# Minibinder swaps against an EFTu/EF1A C-terminal domain

The target is a translation elongation factor EFTu/EF1A C-terminal domain-containing protein from Strongyloidea.

Target: MALMSVSSKPLCCHRFVASLFLLSHSASHICVGFQATVCIGSVRQTAAIVDMDRPFLEQGKWATVMFELMSAPEHIRSGTPLILRQGRTKGMGEVINVIED

Starting binder: SDREWRVILADGETRTMTSSEAVEYVRRFVRENGLNVAELAGGLELILESGDEDGVNRFLRVLYKAAAKRMPFPADDDDS

Modelled complex:
């Protein structure tokens, strides 16, 4: 029996693109190479920033960010809210695109 | 400082608010939905200072989605 689909399906991926807002940060900014725990629905895993639409992201600003999951691929759906945490660094955002494996 | 903003509410209604009202709206919303409040209100204040109305409404849209999915926002270190 086919399930009635939602407007976006979760896809298995190692990389995804999200909008990210930096709520707080213990340093002046974050950039490519920054690693943090991302929470996306039931997914909770360390991810690294592998690309960004600006050279660095400061507190109180938005960026479009490509994340790479560091442990295992996960099923992620576009439009899902994202929470980012590493120590005192906190961010919030939303998955824009998933790069299917 | 206390300029007015056209703010899109969780139900899609648009309301005109001052900066102070928008911050209080967010504080009430996050309290009522069991979210961590301190960093969220601070983040909104920074966007309001920049004059970025689209950024304000993007922030709120993400907040509404997170509350609807009952995603926990990170609390301050609650294991120590």
């Amino acid at each position: 029996m086919a399930l009635m689909s939602v407007s976006s399906k979760p896809l298995c991926c190692h990389r995804f693109v999200a909008s990210l807002f930096l709520l707080s940060h213990s340093a002046s900014h974050i950039c490519v190479g920054f690693q943090a725990t991302v929470c996306i629905g039931s997914v909770r895993q360390t991810a690294a920033i592998v690309d960004m639409d600006r050279p660095f992201l400061e507190q109180g600003k938005w960026a479009t960010v490509m994340f790479e999951l560091m442990s295992a691929p996960e099923h992620i759906r576009s439009g899902t809210p994202l929470i980012l945490r590493q120590g005192r660094t906190k961010g919030m955002g939303e998955v824009i695109n998933v790069i299917e494996d | 400082s206390d300029r007015e903003w056209r703010v899109i509410l969780a139900d899609g209604e648009t309301r005109t608010m001052t900066s102070s009202e928008a911050v209080e709206y967010v504080r009430r919303f996050v309290r009522e939905n069991g979210l961590n409040v301190a960093e969220l209100a601070g983040g909104l204040e920074l966007i309001l200072e920049s004059g970025d109305e689209d950024g304000v409404n993007r922030f709120l849209r993400v907040l509404y989605k997170a509350a609807a999915k009952r995603m926990p926002f990170p609390a301050d270190d609650d294991d120590s």

All structures and changes in binding here come from computation, not measurement.

## The helices and the tail loop

The first candidate is I47F, in binder helix 2, where Ile47 rests against the target's Phe21. The swap leaves a binder predicted to be weaker. The new ring reaches target Trp62 as well as Phe21, and binder Leu40 picks up target Met92, so the contacts don't explain the loss.

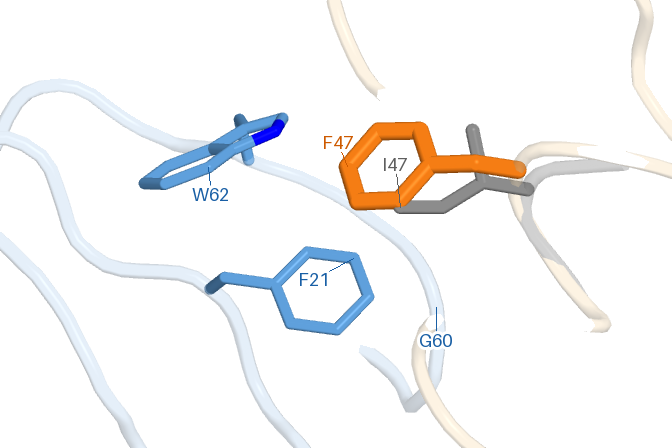
I47F near target Phe21 and Trp62, with the old side chain gray, the new one orange and target residues blue. Dashes in these pictures mark polar contacts in a single prediction; the text goes by what most predictions agree on, which may be fewer bonds.

Next, G55S comes with M71E. Gly55, in binder helix 3, grazes target Trp62, while Met71, in the tail loop, lies against target Cys39, Ile40, Pro81, Leu82 and Ile83. The predicted affinity roughly equals that of the running best, which stays unchanged. Ser55 still grazes Trp62, but Glu71 only brushes target Gly41. New contacts elsewhere, binder Glu39 with target Leu23 and binder Pro74 with target Cys39, may offset the lost hydrophobic patch.

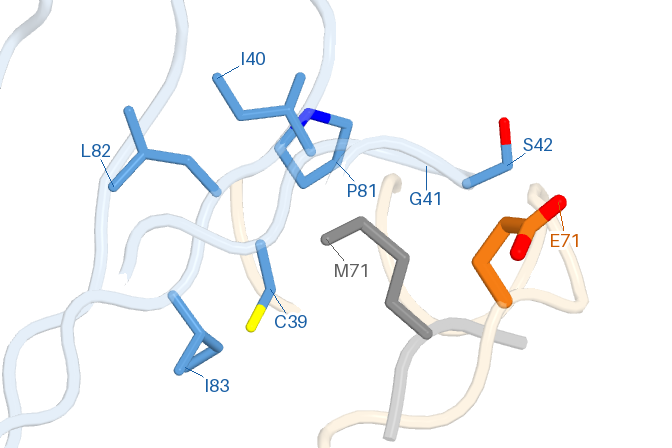
M71E beside target Cys39, Ile40, Gly41, Pro81, Leu82 and Ile83.

F59M and F73Q replace two binder rings: Phe59 touches target Phe21 and Met92, and Phe73 touches target Ile83 and Met92. The pair presumably makes binding inferior to the running best. The complex can no longer be modelled reliably. Losing aromatic cover over these greasy residues is a plausible cause, though neither swap can be singled out.

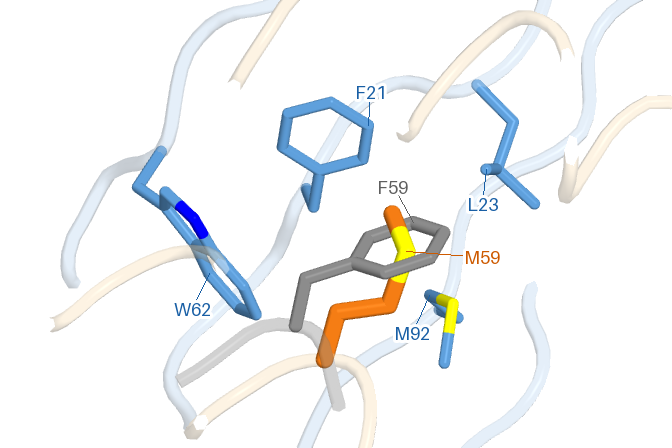
F59M among target Phe21, Leu23, Trp62 and Met92.

## Along helix 3

R58A trims a binder arginine that leans on target Trp62. The result is predicted to be an equally good binder, and is not kept. Ala58 still meets Trp62 and binder Ile47 joins it, while binder Phe73 loses target Met92. The long, charged side chain seems dispensable.

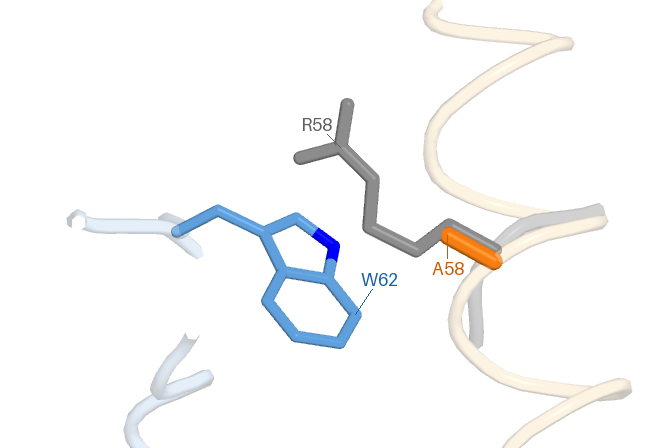
R58A next to target Trp62.

K69S shortens binder Lys69, which lies against target Pro81. The predicted affinity exceeds that of the running best, so Ser69 is carried forward. Serine only skims Pro81, and binder Pro74 loses target Ile83. The contacts offer no clear explanation, though a flexible, charged lysine may be a poor partner for a proline ring.

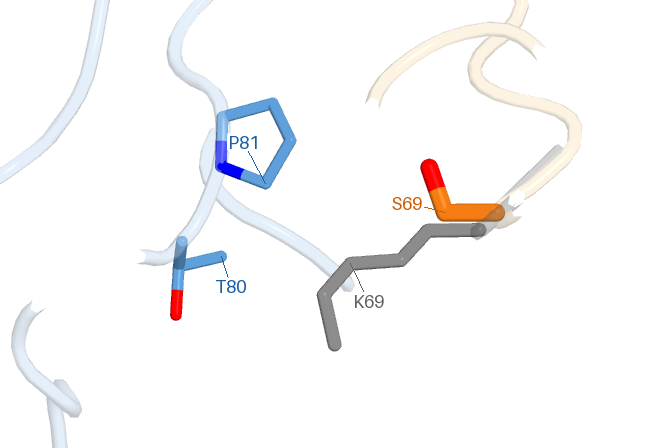
K69S near target Thr80 and Pro81.

G42L and R58V arrive together. Binder Gly42, in helix 2, lightly touches target Ser24, and Arg58 sits on target Trp62. The pair presumably makes binding far inferior to the running best. Val58 keeps Trp62, but Leu42 finds no stable partner. Binder Gly55 loses the backbone hydrogen bond it had been making to Trp62, and binder Met71 slips off target Leu82 and Ile83. Such scattered losses suggest the binder has shifted.

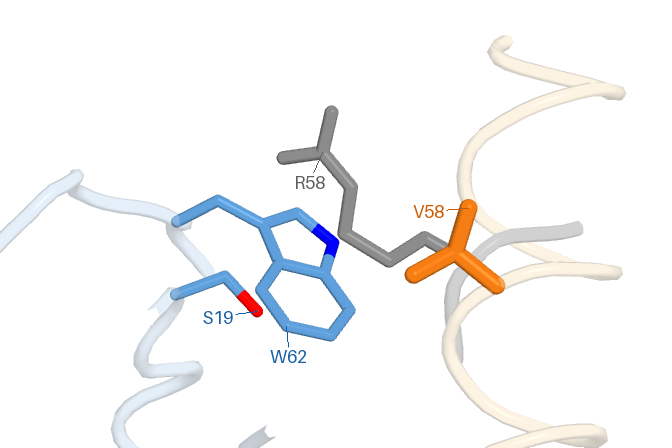
R58V near target Ser19 and Trp62.

G55Y replaces that hydrogen-bonding binder glycine, and D79Y changes a tail residue with no lasting hold on the target. Together they leave a predicted weaker binder. Tyr55 lies against target Trp62 in place of the backbone bond, Tyr79 stays unengaged, and binder Glu39 gains a hydrogen bond to target Ser24. A ring may be too bulky at 55, but the two swaps are not separated.

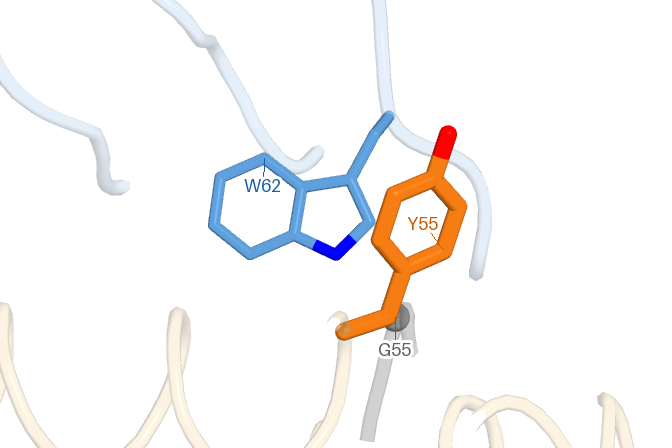
G55Y against target Trp62.

A66M lengthens binder Ala66, which now hardly reaches target Pro81. The computed affinity exceeds that of the running best, and the swap is kept. Met66 extends to target Ile83 and Met92, probably filling hydrophobic space that alanine leaves empty.

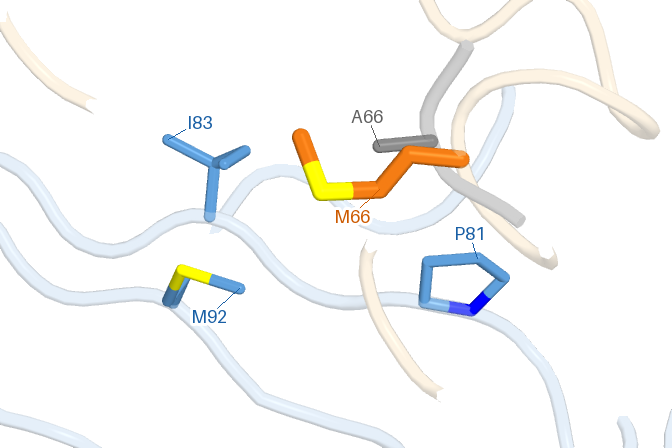
A66M with target Pro81, Ile83 and Met92.

## Where both helices meet the target's strands

The next candidate combines L46W and R61I. Binder Leu46 rests on target Gln59 and Gly60, and binder Arg61 forms a salt bridge with target Glu94. The pair presumably makes binding inferior to the running best. Trp46 finds no additional partners, Ile61 loses touch with the target, and binder Val62 also lets go of Glu94. The broken salt bridge is a reasonable suspect, although tryptophan's bulk could contribute.

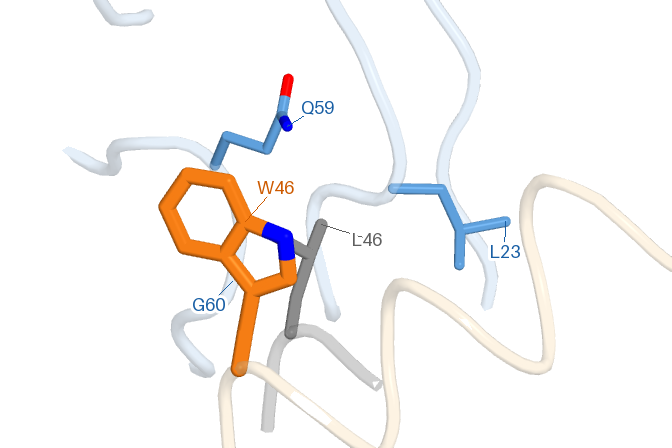
L46W beside target Leu23, Gln59 and Gly60.

E39D comes with M66I. Binder Glu39, in helix 2, lies along target Lys90 and pairs with its charge, while Met66 covers target Ile83 and Met92. The two swaps leave a binder predicted to be stronger, and both are kept. Asp39 retains only the salt bridge, Ile66 has the same partners as methionine, and binder Val62 gains target Trp62. The less flexible isoleucine may seat the helix better, but the credit belongs to the pair.

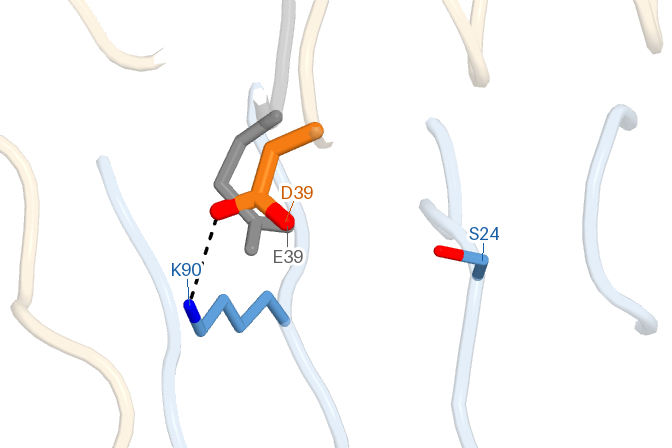
E39D near target Ser24 and Lys90.

D39L removes the binder aspartate and its salt bridge to target Lys90. The predicted affinity exceeds that of the running best, so Leu39 goes forward. Leucine nestles against target Leu23 and Lys90, and binder Phe59 also reaches Leu23, although binder Asp76 loses its own bridge to Lys90. Burying Leu23 and the lysine's hydrocarbon stem is probably worth more than exposed charge pairs, which compete with water.

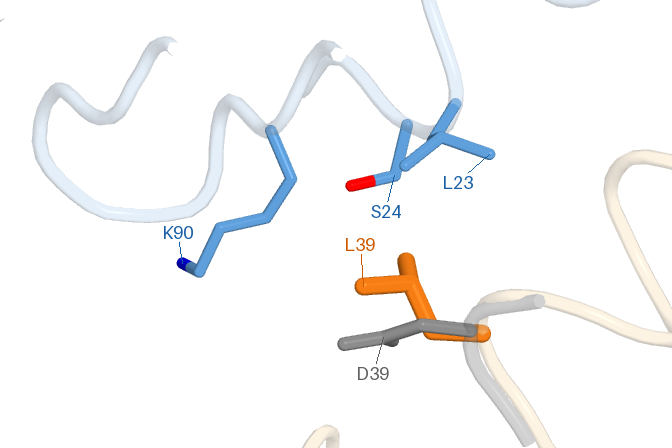
D39L with target Leu23, Ser24 and Lys90.

L39F puts a ring in place of that binder leucine, against target Leu23 and Lys90. This presumably makes binding far inferior to the running best. Phe39 keeps both partners, while binder Ile66 gains target Pro81 and binder Pro74 regains target Ile83. Those contacts don't account for the drop; the wide, rigid ring may fit poorly where leucine sits comfortably.

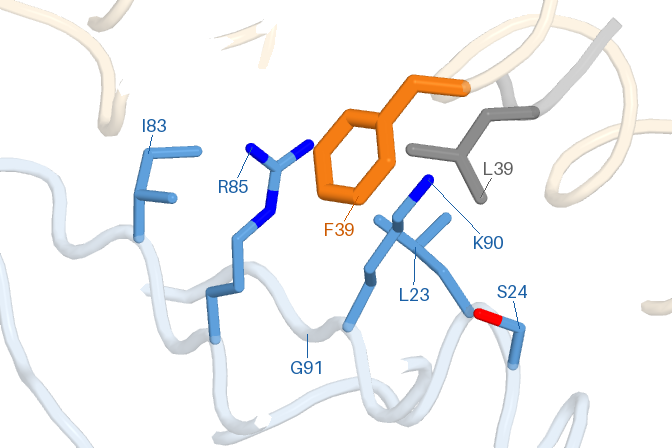
L39F surrounded by target Leu23, Ser24, Ile83, Arg85 and Lys90.

I47V takes one carbon from binder Ile47, the partner of target Phe21. It leaves a binder predicted to be equally good, so isoleucine stays. Val47 still reaches Phe21. Given the I47F result, this spot seems to prefer a compact aliphatic side chain.

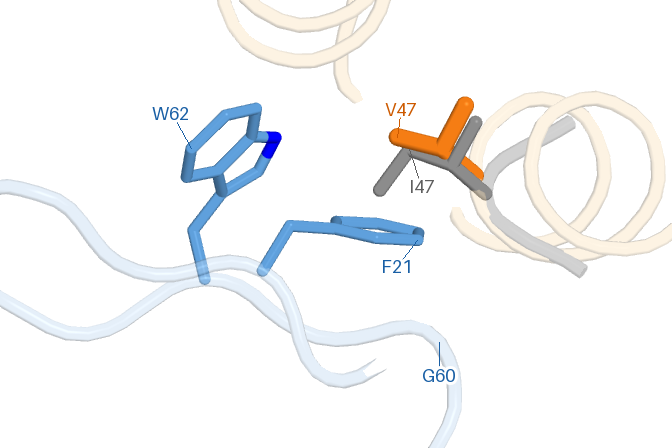
I47V near target Phe21 and Trp62.

L46M changes the binder leucine lying on target Gln59 and Gly60. The computed affinity about equals that of the running best, and the swap is not adopted. Met46 keeps both contacts and adds target Leu23, a gain perhaps cancelled by the cost of ordering a more flexible chain.

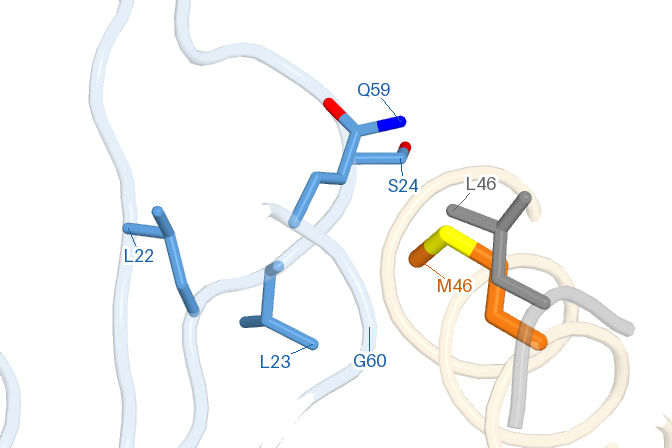
L46M beside target Leu23, Gln59 and Gly60.

## Around target Trp62 and Ile83

R58V now appears alone, again replacing the binder arginine on target Trp62. It presumably makes binding inferior to the running best. Val58 still touches Trp62. Since alanine is tolerated here, the likely problem is valine's branching next to the backbone, which suits a helix less well than arginine or alanine. It may also explain part of the earlier loss alongside G42L.

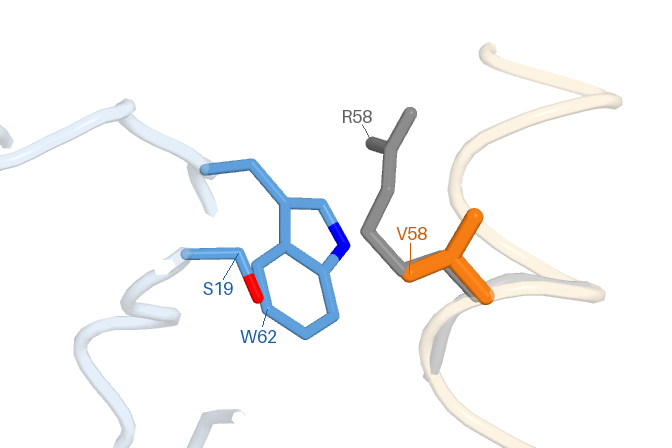
R58V on its own, near target Ser19 and Trp62.

F73Y adds a hydroxyl to binder Phe73, which at this point rests on target Ile83. The swap leaves a binder predicted to be just as good, and is not kept. Tyr73 holds Ile83, adds target Leu23 and Lys90, and hydrogen-bonds to the backbone of target Leu84 and Gly91. Those bonds may only repay the cost of stripping water from the hydroxyl.

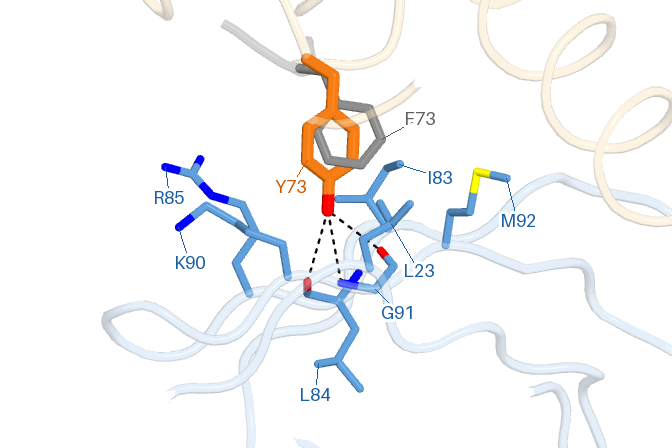
F73Y among target Leu23, Ile83, Leu84, Lys90 and Gly91.

## What the target wants

The overall best design differs from the start by E39L, A66I and K69S. It is predicted to bind far better, with a confidently modelled interface.

Final binder: SDREWRVILADGETRTMTSSEAVEYVRRFVRENGLNVALLAGGLELILESGDEDGVNRFLRVLYKIAASRMPFPADDDDS

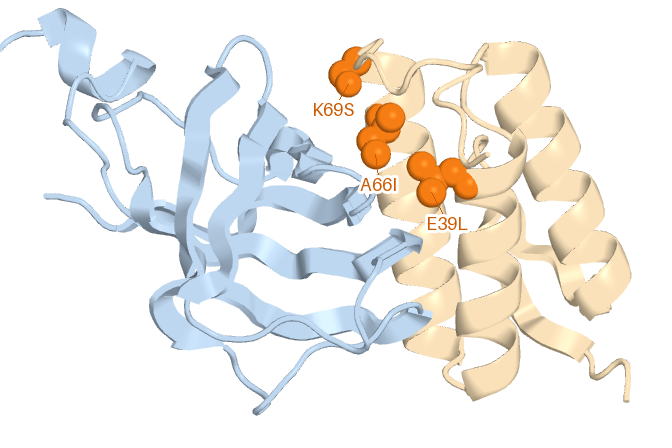
The final complex, with the target pale blue, the binder pale orange and side chains that differ from the start as orange spheres.

The predictions favor well-fitted hydrophobic cover over the target's Phe21, Leu23, Ile83 and Met92. On the binder, that means leucine at 39, isoleucine or valine at 47, and isoleucine or methionine at 66. Phe59 and an aromatic ring at 73 look worth keeping, and Leu40 and Val62 round out the patch. Position 46 accepts leucine or methionine, 58 accepts arginine or alanine, and 69 does better with serine than lysine.

Around this core, the favored model keeps binder Gly55 hydrogen-bonded to target Trp62, binder Arg61 and Lys65 paired with target Glu94, and binder Asp77 paired with target Arg85 and Lys90. Binder Met71 touches a broad patch but appears replaceable, at least alongside G55S.

The predictions argue against phenylalanine at binder positions 39 and 47, and valine at 58. Bulky residues at 42 and 55, tryptophan at 46 and the loss of Arg61 are also suspect, though each is seen only with a second swap. Throughout, a side chain's size and shape appear to matter more than how many neighbors it touches.